Tuning a nanobody against the E9imm peptide

The target is the E9imm peptide from Actinomycetes: MGDIEMSRAEAVALVQRIMDADYDSEDEVDSWLDLLDRALVCPTGHVSGLIFWPPPDRELSADEVVAQALAYRSIAL

The starting binder is a 115-residue nanobody: QLQLVESGGGLVQAGGSMRLSCAASRNIKNARWGWHRQAPGKQRELVAKIWARRIYYADSVKGRFTISRDNTKNTVYLQMNSLKVEDTAVYYCAAYDFSEITYYWGQGTQVTVSS

The site is largely helical. The target offers a hydrophobic surface made of Ile18, Met19, Leu33, Ile51, Phe52 and Trp53, along with an acidic patch at Glu26, Asp27 and Asp30 and another acid, Glu59, in a loop. Numbering runs sequentially along each chain and follows no antibody scheme.

All structures and changes in binding here are computed, and none is measured. Each round makes substitutions in the best binder so far, called the template.

Round 1 makes Asp97Val in CDR3, where the aspartate has no lasting contact with the target. The substitution is predicted to boost binding and joins the template. Valine makes no lasting contact either, though binder Arg53 gains a salt bridge to target Asp34. Shedding a negative charge may help against an acidic target.

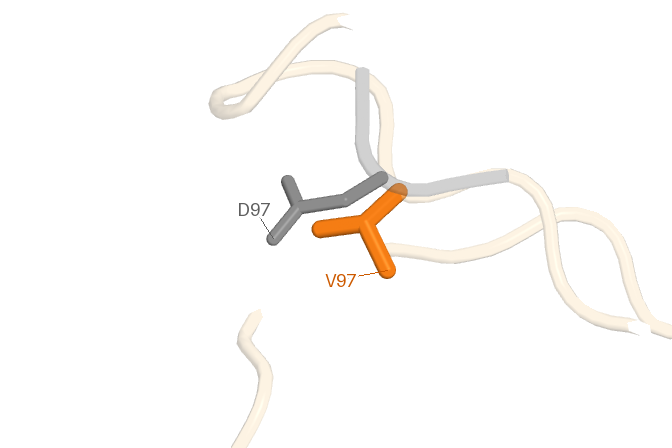
Asp97Val, with the old side chain gray and the new one orange; target residues, blue in close-ups, are too distant to appear here. The close-ups each come from a single predicted structure, whose polar contacts are dashed; a bond that most other predictions lack is treated as absent in the text.

Round 2 pairs Arg54Leu in CDR2 with Ile101Gly in CDR3. Arg54 hydrogen-bonds to target Ser48 and the Gly45 backbone and lies against Ser48 and Phe52, while Ile101 has no regular partner. The pair gives a poorer predicted binder. Leucine keeps the packing but cannot form the hydrogen bonds, and binder Arg53 trades target Asp34 for Asp27.

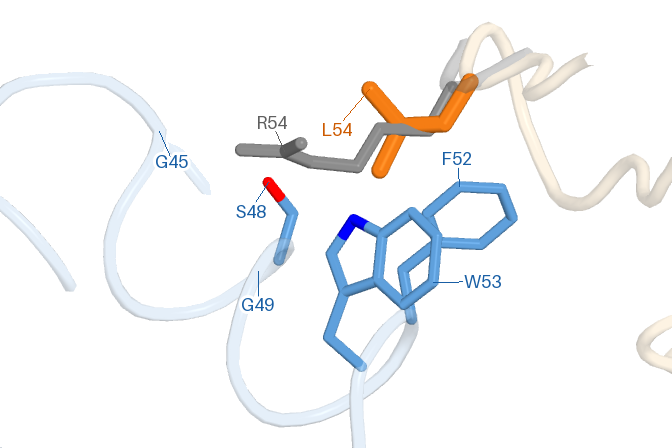
Arg54Leu beside target Gly45, Ser48 and Phe52.

Round 3 tries Arg54Leu alone, replacing the same link to target Gly45, Ser48 and Phe52. By the model, this design is less likely to bind, so the template stands. Packing again survives, which suggests that the missing hydrogen bonds are the cost.

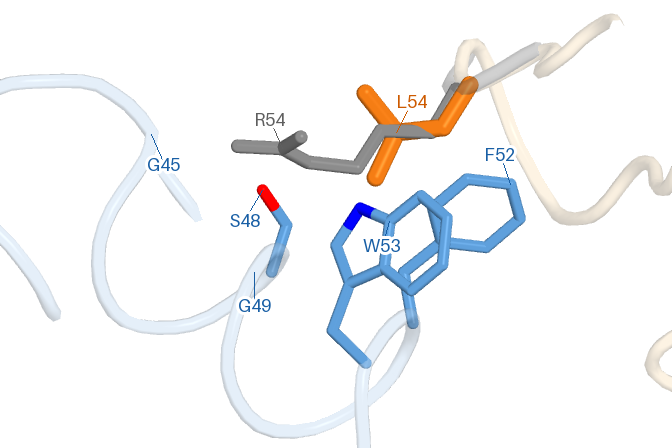
Arg54Leu as a single substitution, with target Gly45, Ser48 and Phe52.

Round 4 makes Lys49Tyr in CDR2. The lysine rests against target Phe52 and Trp53 and hydrogen-bonds to the Phe52 backbone. Predicted binding falls sharply, and the model finds no reliable placement for the nanobody. A rigid ring probably cannot imitate a slender chain whose amine reaches the backbone.

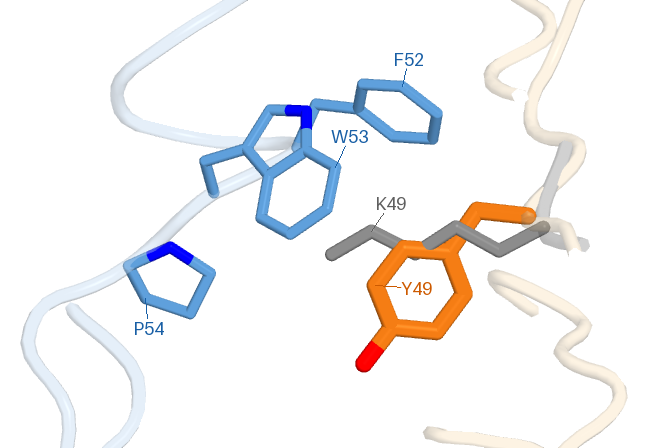
Lys49Tyr near target Phe52, Trp53 and Pro54.

Round 5 tests Lys49Ile at that same contact with target Phe52 and Trp53. The result is a far poorer predicted binder, again with an uncertain complex. Isoleucine is hydrophobic but has no side-chain hydrogen-bond donor, so greasiness alone seems insufficient here.

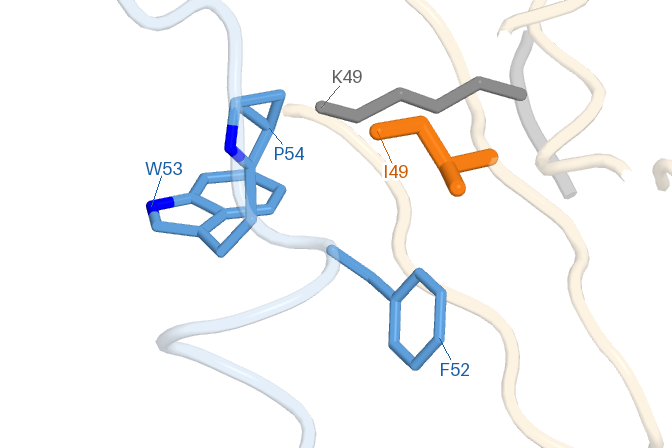
Lys49Ile with target Phe52, Trp53 and Pro54.

Round 6 brings Arg32Ser to CDR1. The arginine forms a salt bridge with target Glu59, hydrogen-bonds to the Ile51 backbone and leans on Phe52 and Pro54. The substitution is predicted to diminish binding greatly, and no convincing bound arrangement emerges. Serine is presumably too short to span these partners, and it lacks the charge.

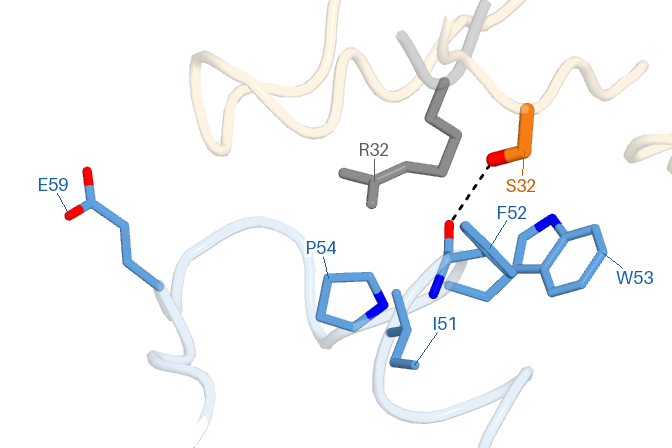
Arg32Ser among target Ile51, Phe52, Pro54 and Glu59.

Round 7 combines Arg54Lys and Tyr56Phe in CDR2. Arg54 bonds to target Gly45 and Ser48, and Tyr56 sits against Phe52 and Trp53. The model rates the pair less likely to bind. Both new residues keep the packing, but lysine loses the hydrogen bonds, and binder Arg53 loses contacts with target Asp30 and Asp34 while gaining Glu26. The lost hydrogen bonds echo round 3, though neither substitution is isolated.

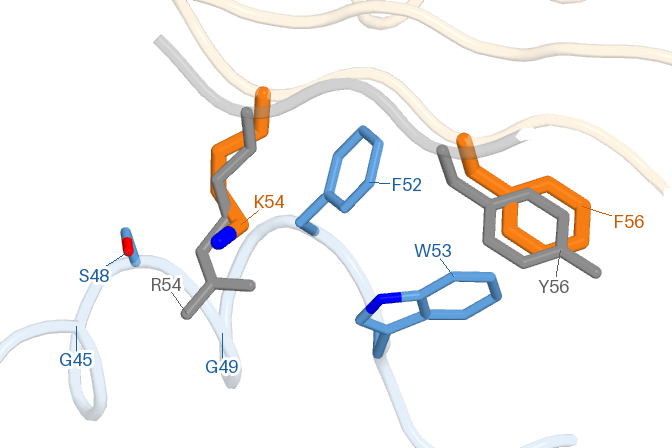
Arg54Lys and Tyr56Phe with target Gly45, Ser48, Phe52 and Trp53.

Round 8 makes Trp51Leu in CDR2, where the tryptophan covers target Ile18, Leu33, Ser48, Ile51 and Phe52. This design is far less likely to bind, by the model, and cannot be placed with confidence. Leucine is probably too small for such a broad hydrophobic patch.

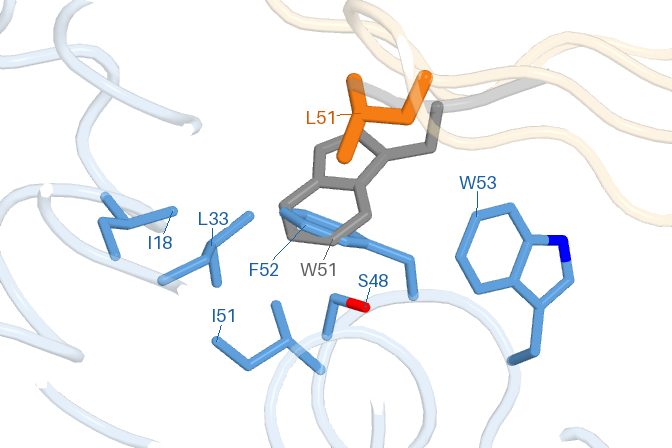
Trp51Leu facing target Ile18, Leu33, Ile51 and Phe52.

Round 9 couples Asn30Gly in CDR1 with Arg54Leu. Asn30 hydrogen-bonds to the target's Ile18 backbone and touches Ala21, while Arg54 holds Gly45 and Ser48. Together they make a better predicted binder, and both enter the template. Those hydrogen bonds disappear and Gly30 only grazes target Ala21 and Tyr23, but binder Lys29 now lies against Tyr23 and bonds to its backbone. Binder Arg53 also swaps target Asp34 for Asp27. Since Arg54Leu alone hurts on the same template, the gain points to glycine, which may let the loop settle differently.

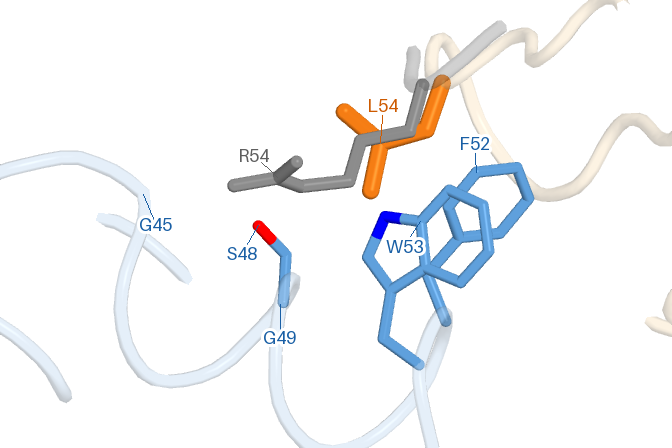
Arg54Leu, one of this round's substitutions, with target Gly45, Ser48 and Phe52.

Round 10 tries Lys49Val, replacing the lysine that meets target Phe52 and Trp53. Binding is predicted to diminish steeply. Valine still touches Phe52 but loses Trp53 and the backbone hydrogen bond, supporting the idea that both lysine's reach and its amine matter.

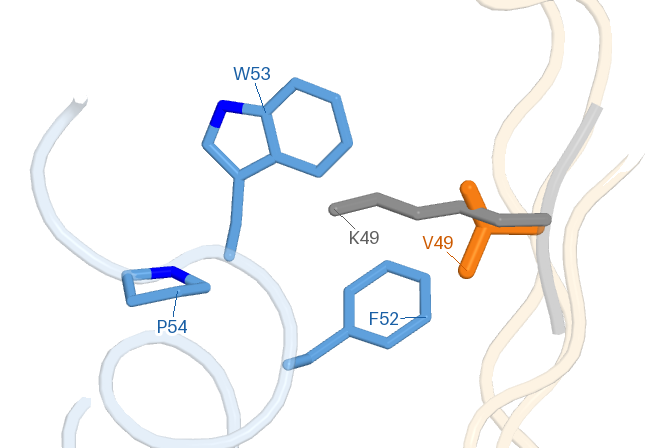
Lys49Val beside target Phe52, Trp53 and Pro54.

Round 11 makes Leu54Ile and Tyr56His. Leu54 contacts target Ser48 and Phe52, and Tyr56 contacts Phe52 and Trp53. Predicted binding is essentially unchanged, so the template stays. Isoleucine retains only Phe52, while histidine keeps both partners, hinting that another flat ring can serve at position 56.

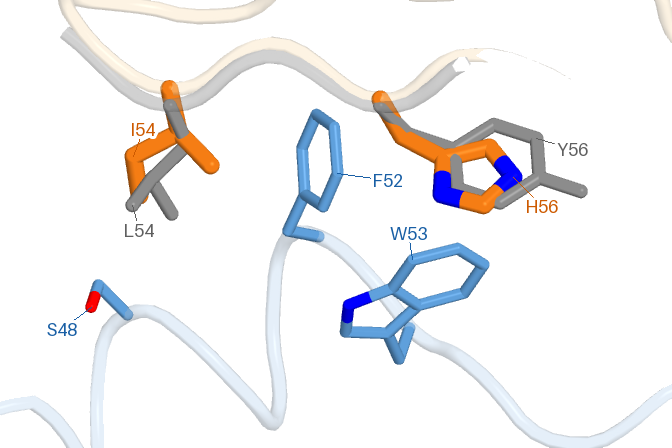
Tyr56His and Leu54Ile with target Ser48, Phe52 and Trp53.

Round 12 joins Arg32Ile with Arg53Tyr. Arg32 engages target Ile51, Phe52, Pro54 and Glu59, while Arg53, in CDR2, now forms salt bridges with Glu26, Asp27 and Asp30. A much poorer predicted binder results. Ile32 touches only target Phe52, and Tyr53 only Asp30. Losing polar links to both acidic regions is a likely cause, though the blame cannot be divided.

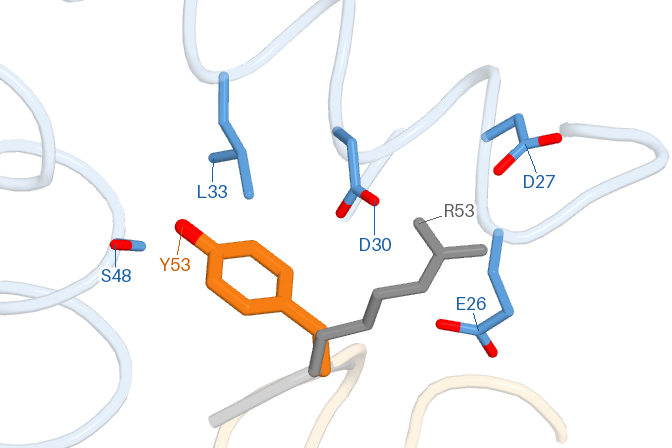
Arg53Tyr near target Glu26, Asp27 and Asp30.

Round 13 tests Tyr56Leu, replacing the ring that lies against target Phe52 and Trp53. The model finds binding far less likely. Leucine reaches both residues, but binder Arg32 loses target Pro54 and binder Lys49 loses target Trp53. The ring may help hold the surrounding interface in shape.

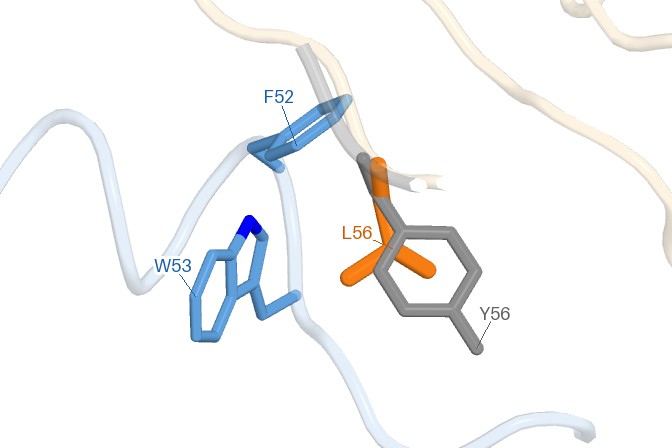
Tyr56Leu with target Phe52 and Trp53.

Round 14 makes Arg53His, at the target's acidic patch, and Phe98Met in CDR3, where phenylalanine meets target Met19 and Ile51. The pair is predicted to diminish binding. Methionine keeps both partners, while histidine contacts and hydrogen-bonds to Asp30 alone. Narrower coverage of the patch may be responsible, but so may the loss of the Phe98 ring.

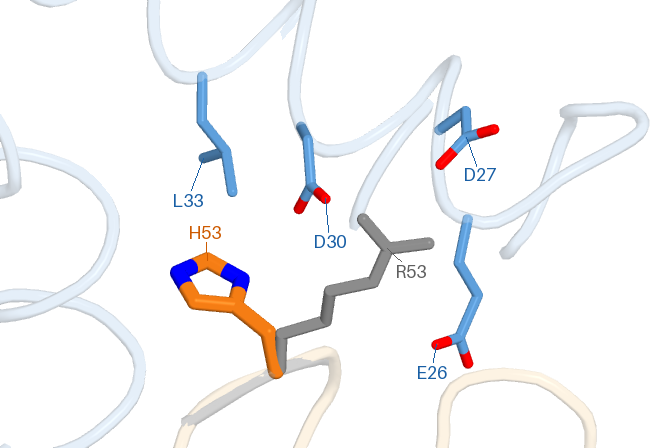
Arg53His facing target Glu26, Asp27 and Asp30.

Round 15 pairs Arg53Asn with Ile101Arg. Arg53 bridges to target Glu26, Asp27 and Asp30, and Ile101 has no persistent contact. This design is more likely to bind, by the model, and becomes the template. Asn53 hydrogen-bonds to target Asp27 and Asp30 and rests against Glu26 and Asp30. Arg101 reaches target Ser61, while binder Leu54 slips off target Ser48. Hydrogen bonds seem able to replace the salt bridges, though either substitution could supply the gain.

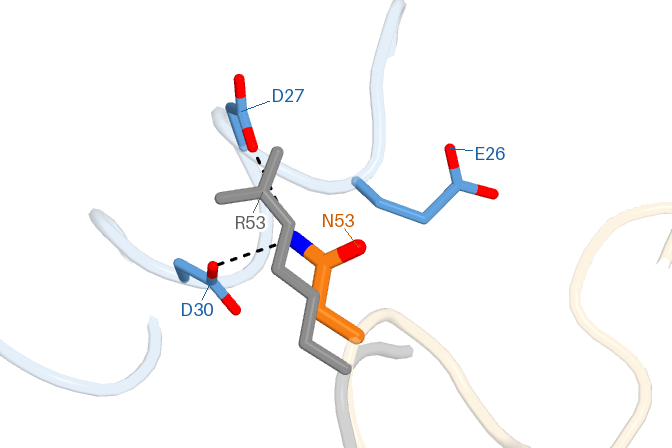
Arg53Asn with target Glu26, Asp27 and Asp30.

Round 16 combines Gly30Ala with Ile50Arg in CDR2. Gly30 brushes target Ala21 and Tyr23, and Ile50 just reaches Phe52. Predicted binding drops heavily. Alanine settles against Ala21, and arginine only skims Glu26 and Phe52. Binder Lys29 loses its hold on target Tyr23, and binder Asn53 loses target Glu26. This fits a loop that needs glycine's flexibility, but Arg50 could also be disruptive.

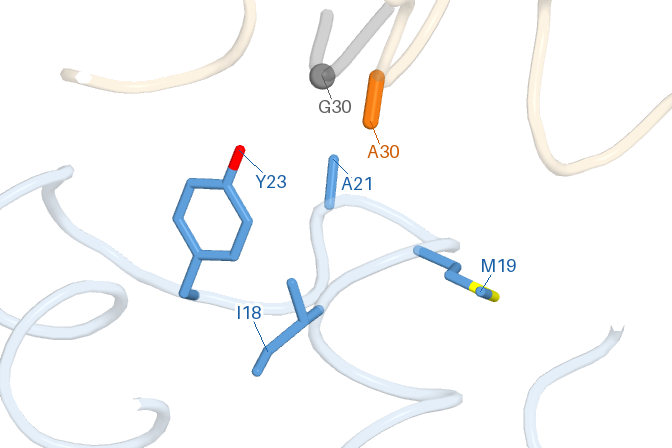
Gly30Ala near target Ile18, Met19, Ala21 and Tyr23.

Round 17 makes Lys29Trp in CDR1, where lysine touches target Ala21 and Tyr23 and bonds to the Tyr23 backbone. The variant is a far poorer predicted binder, with no trustworthy complex to inspect. The bulky ring may not fit against this target loop.

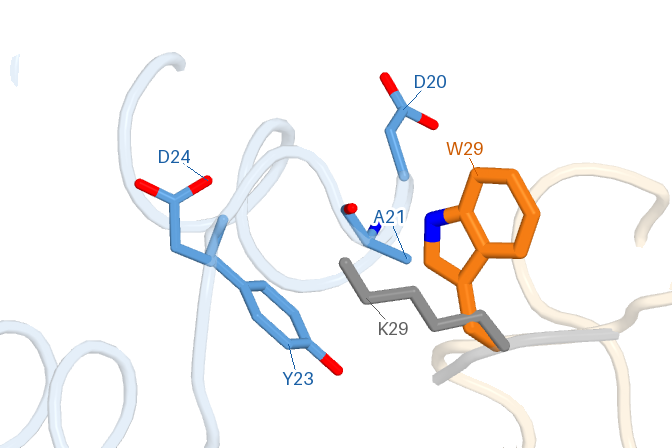
Lys29Trp laid onto the earlier design's pose, with target Asp20, Ala21, Tyr23 and Asp24.

The best design is the round 15 template, carrying Asn30Gly, Arg53Asn, Arg54Leu, Asp97Val and Ile101Arg. It is a far better predicted binder than the start, with a confidently modelled interface.

Its sequence is: QLQLVESGGGLVQAGGSMRLSCAASRNIKGARWGWHRQAPGKQRELVAKIWANLIYYADSVKGRFTISRDNTKNTVYLQMNSLKVEDTAVYYCAAYVFSERTYYWGQGTQVTVSS

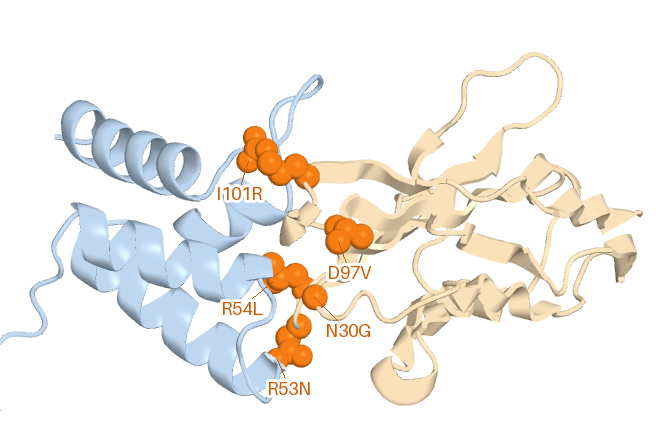
The final complex, with the target pale blue, the binder pale orange and side chains that differ from the start as orange spheres.

The predictions favor a binder built around target Phe52 and its neighbors. On the binder, that means a broad tryptophan at 51, a ring at 56, and the long, positive Lys49 and Arg32, which combine packing with hydrogen bonds to the target backbone. Arg32 also pairs with target Glu59. Around this core, they favor binder Lys29 with a flexible Gly30 at the target's Tyr23 loop, and valine over aspartate at 97. The best design also spans the acidic patch with a polar Asn53, adopted together with Arg101. Binder position 54 is more forgiving, accepting leucine when Gly30 accompanies it. The predictions argue against shrinking Trp51 or Arg32, replacing Lys49 with a hydrophobic or aromatic residue, putting leucine at 56, or crowding position 29 with tryptophan.